The target, a DUF1893 domain-containing protein from Chloroflexota, presents a hydrophobic patch of leucine, methionine, isoleucine and proline bordered by polar and charged side chains. A binder has to cover the patch while giving the polar groups it buries a substitute for the water they lose.

Target sequence: MYTDMFSAFLASDDTLRIYQDETLIFSSQKDQLLPLLEYITDYGSEQQPVTLFDKIMGNAAALLAIKATCREVYSPLGSELAIKTLEKFGIEYHLTEIVPYIQRPDGKGMCPMEKLSIGKEPEEFYQEIKTRIEANKK

Starting binder: NDPELNREILYFFLWSAAMYLIRRLWRAKRAQGSVPDGEVRRIAREVVGEYAHVAPEDLLEVFLDEVMRLFPKSETEEEARAAAHRYVEELEQ

Computed backbone of the complex, before any changes:
Amino acid sequence: MYTDMFSAFLASDDTLRIYQDETLIFSSQKDQLLPLLEYITDYGSEQQPVTLFDKIMGNAAALLAIKATCREVYSPLGSELAIKTLEKFGIEYHLTEIVPYIQRPDGKGMCPMEKLSIGKEPEEFYQEIKTRIEANKK
Amino acid sequence: NDPELNREILYFFLWSAAMYLIRRLWRAKRAQGSVPDGEVRRIAREVVGEYAHVAPEDLLEVFLDEVMRLFPKSETEEEARAAAHRYVEELEQ
């Protein structure tokens, strides 16, 4: 089981680690959803399932984890929205603390990625994020 | 298309870049005691490059320039993060 790997992740500066079996195939220290987006973009579809360690498992991260062919996820913080999505897609999850939804860092409302993720399928959400990123760059 | 949500998503990535820059700077400070101004600027340019695919490069430069000014005024990484967070709040208003 991945319990020792999770403890090591929590003690590290990494915000995302992706394992194929016991082999670390991707890691990043960039904040929030960016590492997972980069993984999906740069690595495409993995042929074998992966185990994902993320510092925050909101619904946005859950949808992207499914896009990344994730079999199970570990996180110290998850949302009830994420759990519904992970269960719908049969993804095993291990979340230490559970909140109704991921808040903005200032605590003044729902995180915009959590908000955008509601009601979306994994591919739909990924494409919509890319579209809004491109809109903001113009 | 929701322009307000687009704007919130933009600030989400600017916030992400700021937190990463702060983490990079304090890691360097822990390793060597102090970080020369030239190295602070080099690290900031690297973060701009690493985030240019998710936000406009010129906006990243302006935003992270303010974060760099916070670095020497803060005694801890936590103080720097709090100051950057207040800066983002002011811009969103």
């Amino acid at each position: 089981m991945y319990t020792d790997m999770f403890s090591a992740f929590l003690a590290s500066d990494d915000t995302l680690r992706i394992y194929q079996d016991e082999t670390l195939i991707f890691s990043s220290q960039k904040d929030q959803l960016l590492p997972l987006l980069e993984y999906i973009t740069d690595y495409g579809s993995e042929q074998q399932p992966v185990t994902l360690f993320d510092k925050i498992m909101g619904n946005a991260a859950a949808l992207l984890a499914i896009k990344a062919t994730c079999r199970e996820v570990y996180s110290p913080l998850g949302s009830e929205l994420a759990i519904k999505t992970l269960e719908k897609f049969g993804i095993e999850y291990h979340l230490t603390e559970i909140v109704p939804y991921i808040q903005r860092p200032d605590g003044k409302g729902m995180c915009p990625m959590e908000k955008l993720s509601i009601g979306k399928e994994p591919e739909e959400f990924y494409q919509e994020i890319k579209t809004r990123i491109e809109a903001n760059k113009k | 298309n929701d322009p307000e949500l687009n704007r919130e998503i933009l600030y989400f990535f600017l916030w992400s870049a700021a937190m990463y820059l702060i983490r990079r700077l304090w890691r360097a400070k822990r390793a060597q005691g102090s970080v020369p101004d030239g190295e602070v600027r080099r690290i900031a340019r690297e973060v701009v490059g690493e985030y240019a695919h998710v936000a406009p490069e010129d906006l990243l430069e302006v935003f992270l320039d303010e974060v760099m000014r916070l670095f020497p005024k803060s005694e801890t990484e936590e103080e720097a993060r709090a100051a950057a967070h207040r800066y983002v709040e002011e811009l969103e208003q």

The binder is a helical miniprotein of 93 residues. Its first helix lies across the site, supported by the second helix, the loop after it and the fourth helix. All structures and effects described here are computational predictions, and none has been confirmed by experiment. Each variant is built on the current lead, initially the starting binder, and compared with it.

## Glu50Phe and Val54Met

Swapping Glu50Phe in the second helix and Val54Met in the following loop is predicted to be severely damaging. Phe50 still rests against target Lys30 but loses the glutamate's salt bridge and a backbone hydrogen bond. Met54 reaches target Leu37 while binder Phe13 loses touch with it, so crowding may add to the cost of the lost charge pair.

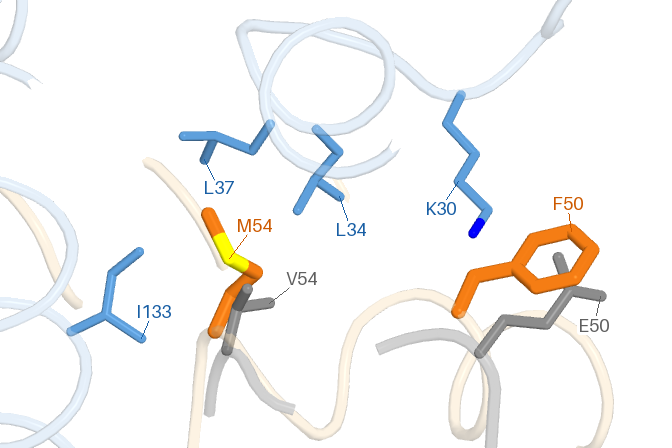
Val54Met and Glu50Phe, with old side chains in gray, new ones in orange, and target Lys30, Leu34, Leu37 and Ile133 in blue. The close-ups each come from a single predicted structure, whose polar contacts are dashed; the text follows the consensus of the predictions, so the two can differ.

## Tyr20Ile and Tyr51Ala

Predicted affinity decreases sharply with Tyr20Ile and Tyr51Ala. The tyrosines, on the first and second helices, both lie against target Lys30. Ile20 keeps that contact and trades target Gln29 for Asp31, but Ala51 reaches neither Lys30 nor Leu34 of the target. The smaller side chains probably leave this edge poorly covered.

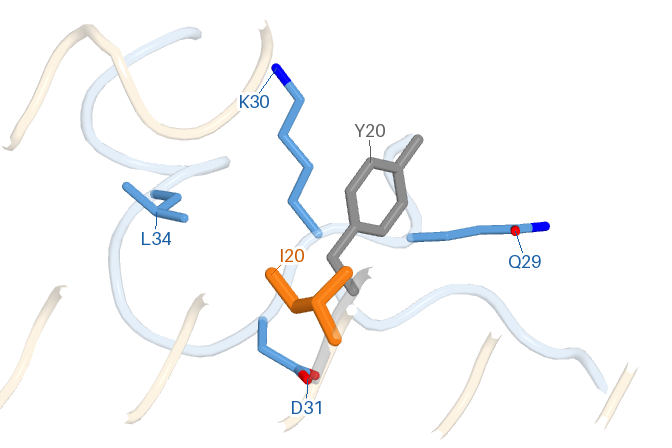
Tyr20Ile beside target Gln29, Lys30, Asp31 and Leu34.

## Ile9Asp and Tyr20Thr

Together, Ile9Asp and Tyr20Thr in the first helix are predicted to weaken binding, and the binder docks differently. Ile9 lies against target Met113 and Arg132, whereas Asp9 meets target Pro112 and pairs with Lys115. Thr20 only grazes target Asp31. A carboxylate likely suits the hydrophobic patch poorly, though losing the ring may matter as much.

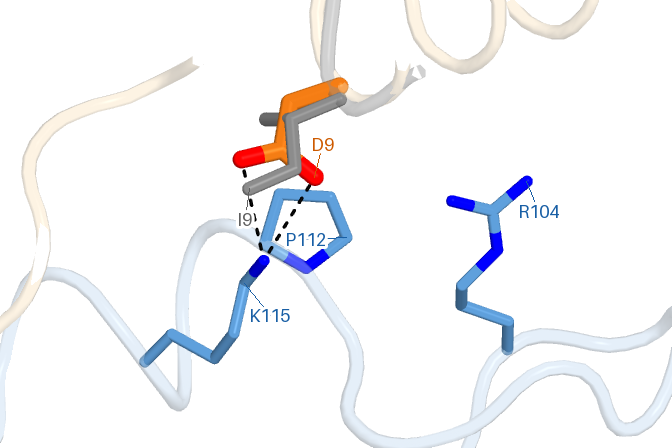
Ile9Asp near target Arg104, Pro112 and Lys115, with the old binder superposed on the new pose.

## Arg23Phe and Ala52Gly

The swaps Arg23Phe and Ala52Gly are predicted to be tolerated, without displacing the current lead. Arg23, in the first helix, forms a salt bridge with target Asp31 and a hydrogen bond to the Gln29 backbone. Phe23 instead leans on target Asp13 and Gln29, which may compensate. Binder position 52 hardly meets the target in either form.

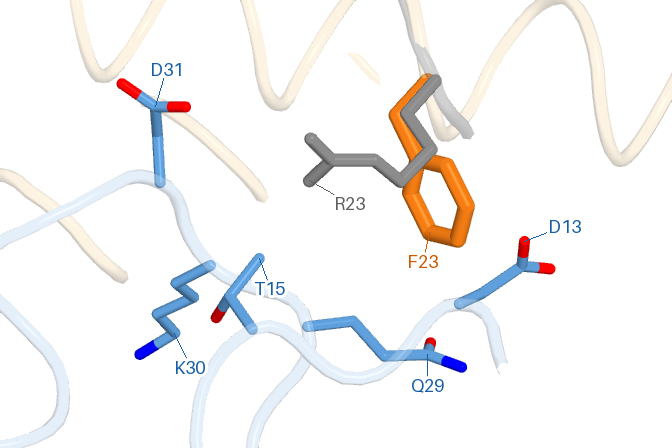
Arg23Phe among target Asp13, Gln29 and Asp31.

## Leu5Met and Phe12Tyr

With Leu5Met and Phe12Tyr, both in the first helix, predicted affinity increases, and this variant becomes the current lead. Tyr12 keeps the ring's contacts with target Gln32, Leu33, Cys111, Pro112 and Met113 and adds a hydrogen bond to the Leu33 backbone. Met5 retains target Leu116 and Arg132 and extends to Lys115. Both add to existing packing, so either could account for the gain.

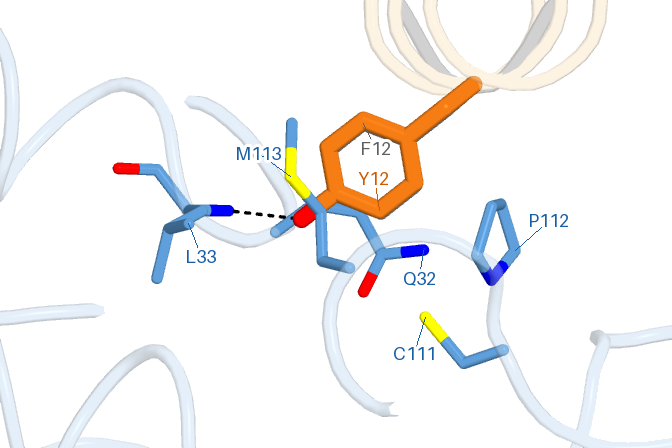
Phe12Tyr against target Gln32, Leu33, Cys111, Pro112 and Met113.

## Tyr12Trp and His85Val

Combining Tyr12Trp with His85Val is predicted to be damaging. The indole reaches target Pro105 but gives up both packing and hydrogen bonding with Leu33, suggesting that bulk cannot replace tyrosine's fit. In the fourth helix, Val85 touches target Asp106 where histidine touched Pro105, and this may contribute.

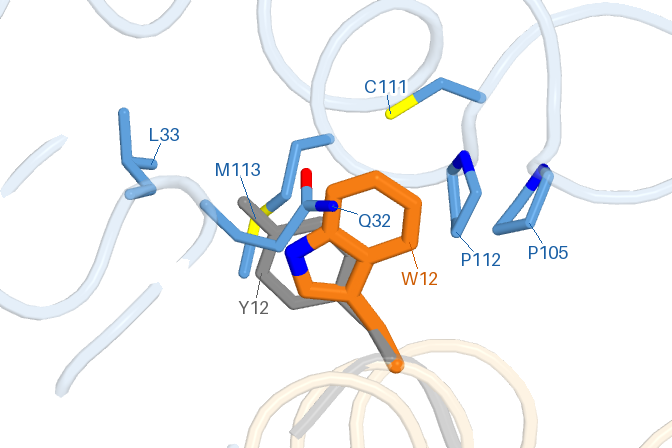
Tyr12Trp with target Leu33, Pro105, Pro112 and their neighbours.

## Arg7Trp and Ser16Asp

The first-helix swaps Arg7Trp and Ser16Asp are predicted to weaken binding greatly. Arg7 only brushes target Asn136, and Trp7 finds no lasting partner. Asp16 exchanges serine's hydrogen bond to the backbone of target Asp31 for one to Gln32. It also presses a carboxylate against that target aspartate, making repulsion a plausible cause.

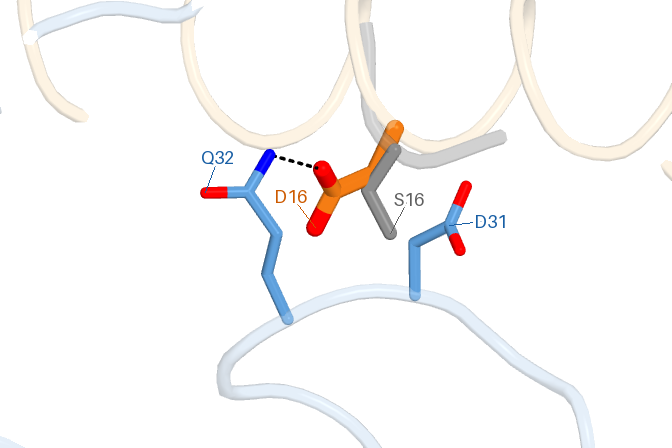
Ser16Asp next to target Asp31 and Gln32.

## Asp2Glu and Arg23Lys

Predicted affinity is essentially unchanged by Asp2Glu and Arg23Lys, and neither is kept. Near the binder's N terminus, the longer Glu2 gains a salt bridge with target Arg132 but approaches target Glu128. Lys23 holds the backbone of target Gln29 and loses the bridge to Asp31. These changes may cancel.

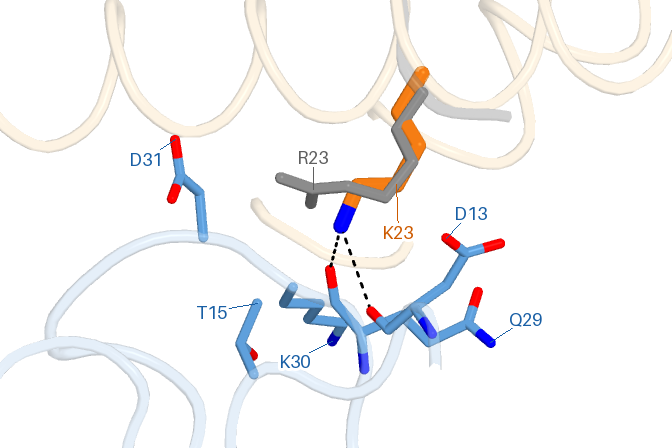
Arg23Lys near target Asp13, Gln29 and Asp31.

## Val54Leu and Glu92Gly

When Val54Leu accompanies Glu92Gly, predicted affinity decreases. Leu54 keeps target Leu34 but loses Ile133, and binder His53 next door lets go of target Glu38. Gly92 removes a salt bridge with target Arg104 and may also loosen the end of the fourth helix. Either swap could be responsible.

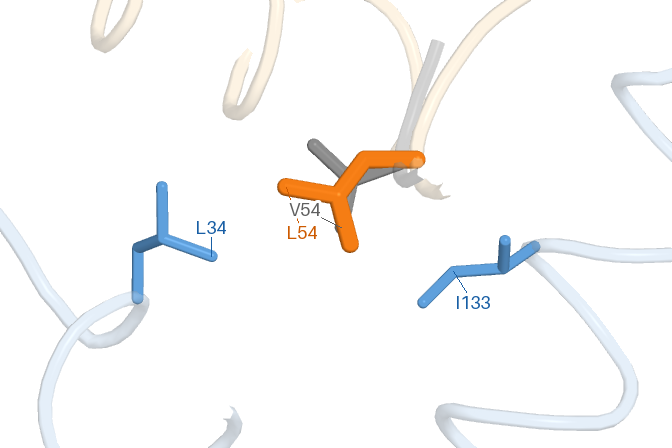
Val54Leu with target Leu34 and Ile133.

## Trp15Asp and Arg27Thr

The variant carrying Trp15Asp and Arg27Thr in the first helix is predicted to strengthen binding and becomes the current lead. Trp15 lies on target Gln32 and Pro105, whereas Asp15 hydrogen-bonds to Gln32. Thr27 gives up arginine's polar links to target Asp13 and Gln29. New salt bridges join binder Glu8 to target Arg104 and binder Arg81 to target Asp31, perhaps because removing the indole makes room for them.

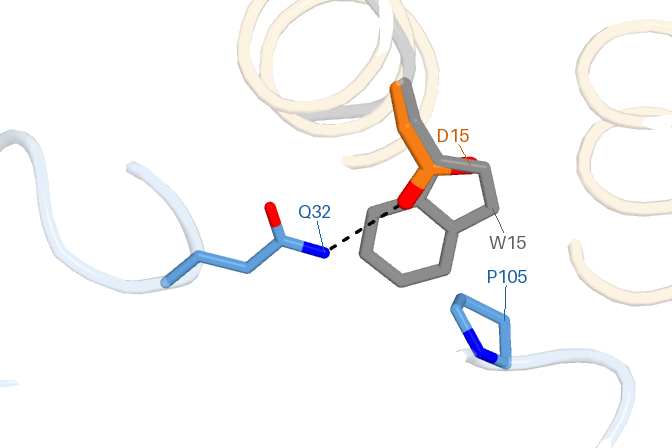
Trp15Asp beside target Gln32 and Pro105.

## Asn6Asp and Ser74Thr

Asn6Asp and Ser74Thr are predicted to be neutral and are not carried forward. Early in the first helix, Asp6 turns a hydrogen bond with target Arg132 into a salt bridge, possibly worth little more once desolvation is paid for. Binder position 74 sits in a loop with no persistent target contact.

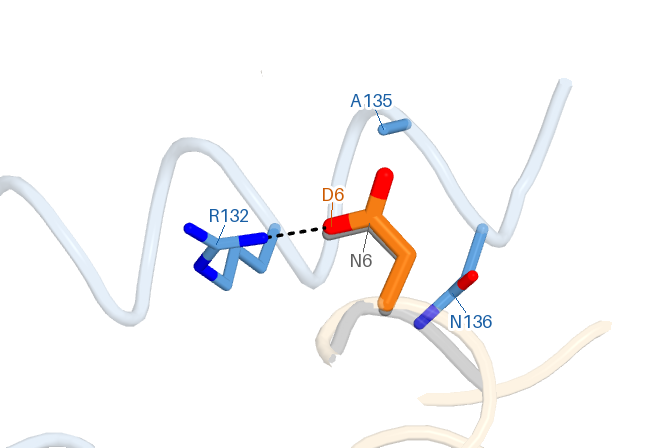
Asn6Asp near target Arg132, Ala135 and Asn136.

## Asp2Asn

On its own, Asp2Asn leaves predicted affinity about level, and the current lead stands. Both residues hydrogen-bond to target Arg132 through their own backbone, which would explain why the side-chain charge is dispensable.

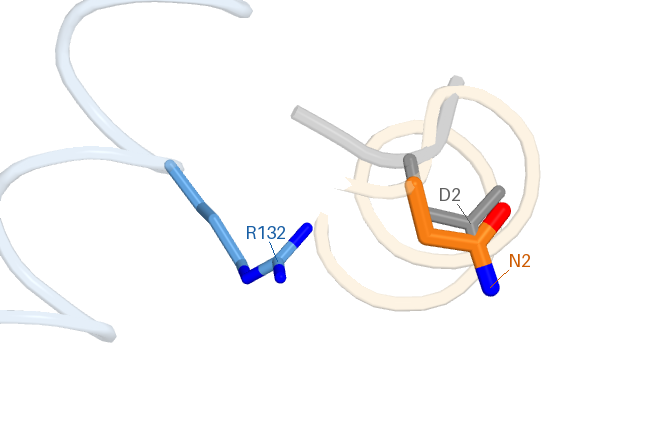
Asp2Asn alongside target Arg132.

## Tyr12Gln and Ala55Met

Binding is predicted to weaken with Tyr12Gln and Ala55Met. Gln12 hydrogen-bonds to target Gln32 and still touches Pro112, but abandons Leu33, Cys111 and Met113. Binder loop position 55 merely skims target Lys137 before and after, so the missing ring is the likelier cause.

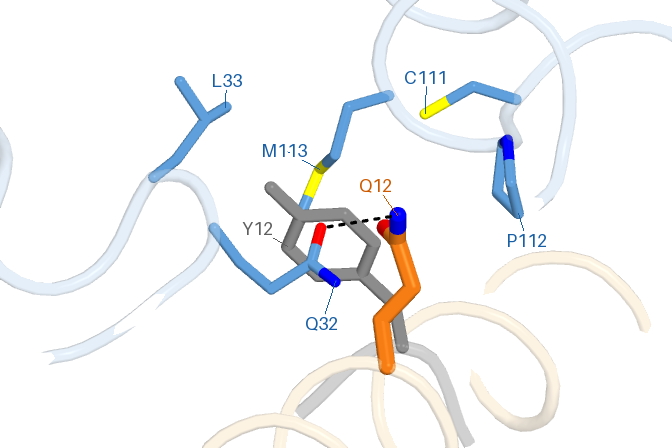
Tyr12Gln amid target Gln32, Leu33, Cys111, Pro112 and Met113.

## Met19Ile

The single swap Met19Ile is predicted to be tolerated, though it is not retained. Either side chain sits against target Asp31 from the first helix. That aspartate loses its bridge to binder Arg81 and ends up near binder Asp15, with no evident net cost.

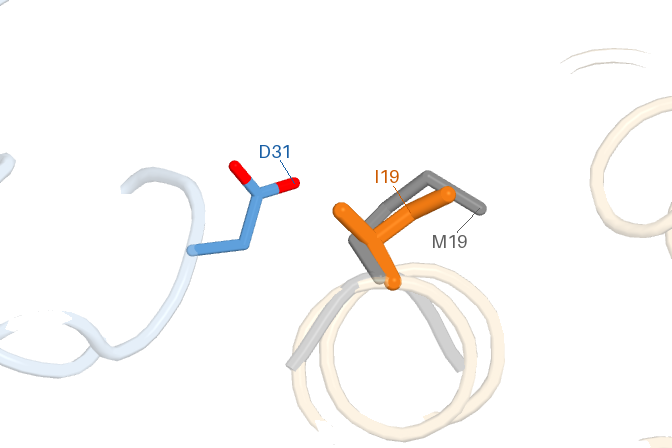
Met19Ile against target Asp31.

## Asp15Trp and Arg23Leu

Predicted affinity decreases with Asp15Trp and Arg23Leu. The indole returns to target Gln32 and Pro105, and the salt bridges made by binder Glu8 and Arg81 disappear. Leu23 replaces polar bonds with packing on target Asp13 and Gln29, much as the tolerated Phe23 does. This points toward Trp15, although no variant isolates it.

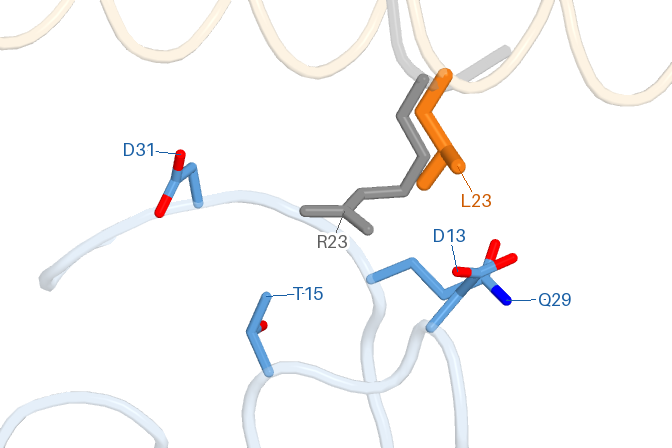
Arg23Leu beside target Asp13, Gln29 and Asp31.

## Ile9Val and Glu89Ala

Ile9Val with Glu89Ala makes little difference to predicted affinity, so the current lead stays. Val9 keeps target Met113 and trades Pro112 for Arg132, suggesting that a smaller hydrophobe suffices. In the fourth helix, Ala89 removes a like charge near target Asp106 but also most of the packing there.

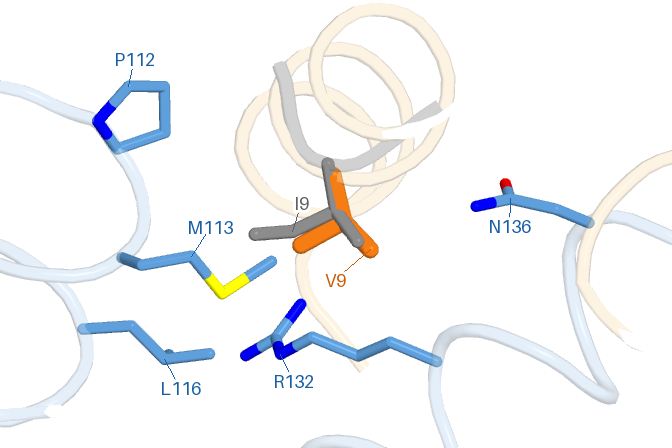
Ile9Val with target Pro112, Met113, Leu116 and Arg132.

## His85Arg

His85Arg is predicted to be neutral and is not adopted. Arginine rests on target Pro105 as histidine does, and its charge finds no new salt bridge.

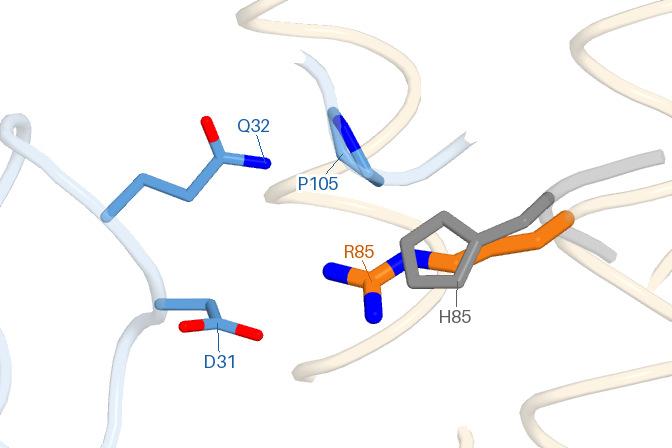
His85Arg near target Asp31, Gln32 and Pro105.

## Tyr12Phe and Tyr20Ser

The pairing of Tyr12Phe and Tyr20Ser is predicted to be highly damaging. Phe12 loses the hydrogen bond to target Leu33 and contact with Pro112. Ser20 makes a backbone hydrogen bond to target Asp31 but no longer covers Gln29 and Lys30. Binder Phe13 also parts from target Leu34, so the damage appears to spread along the helix.

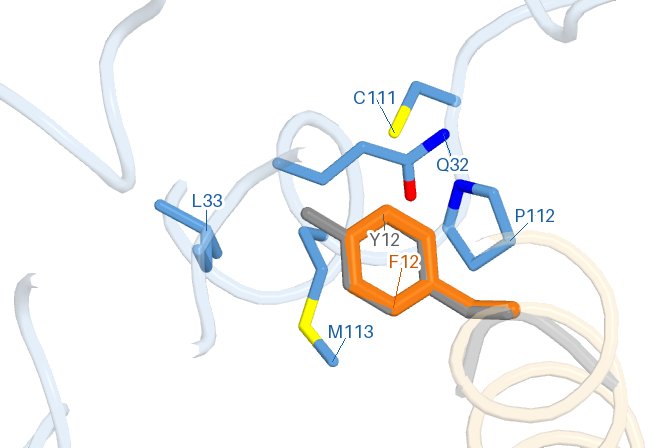
Tyr12Phe among target Gln32, Leu33, Cys111, Pro112 and Met113.

## Phe63Val

Phe63Val, in the third helix, is predicted to be advantageous and joins the current lead. Neither residue makes a stable target contact. Elsewhere, binder Ser16 moves its hydrogen bond from target Asp31 to Gln32, binder Arg23 settles against target Gln29, and binder Val54 regains target Leu34. Repacking within the binder may be responsible, but the contacts do not establish a cause.

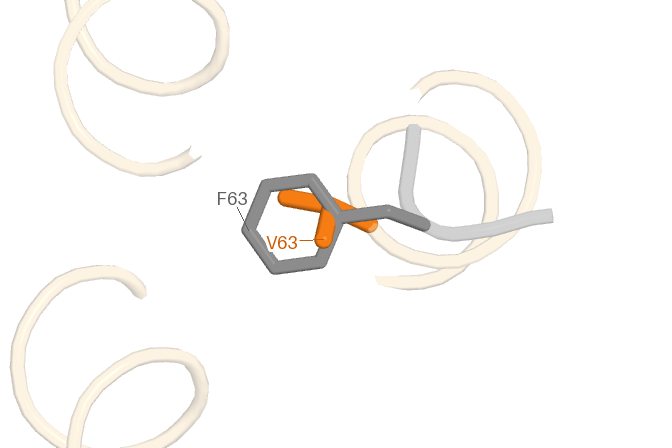
Phe63Val, with no target residue close enough to be drawn.

## What the predictions favor

The best design carries Leu5Met, Phe12Tyr, Trp15Asp, Arg27Thr and Phe63Val. Its interface is confidently modelled, and its predicted binding is far stronger than that of the start.

Final binder: NDPEMNREILYYFLDSAAMYLIRRLWTAKRAQGSVPDGEVRRIAREVVGEYAHVAPEDLLEVVLDEVMRLFPKSETEEEARAAAHRYVEELEQ

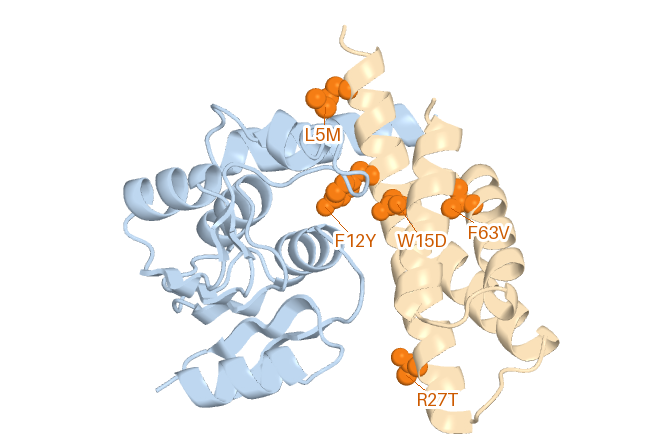
The final complex, with the target in pale blue, the binder in pale orange and side chains that differ from the start as orange spheres.

The predictions favor a first helix that presents Met5, Ile9, Tyr12 and Phe13 to the target's patch around Leu33, Leu34, Pro112, Met113 and Leu116. Binder position 12 does best with tyrosine, which combines ring packing with a hydrogen bond to the target backbone, while position 9 accepts isoleucine or valine. At the edge, the favored designs keep binder Tyr20, Glu50 and Tyr51 around target Lys30, and a compact Val54 against target Leu34 and Ile133.

Beside target Gln32, small polar side chains are preferred, namely binder Asp15 and Ser16. Binder Glu8 and Glu92 complement target Arg104, and binder positions 2, 6, 19, 23 and 85 allow some latitude.

The choices to avoid in the binder are an acid at 9 or 16, tryptophan or glutamine at 12, an indole at 15, a larger residue at 54 and loss of the rings at 20 or 51. These warnings are inferred from paired swaps, so they are firmer for the combinations than for any one residue.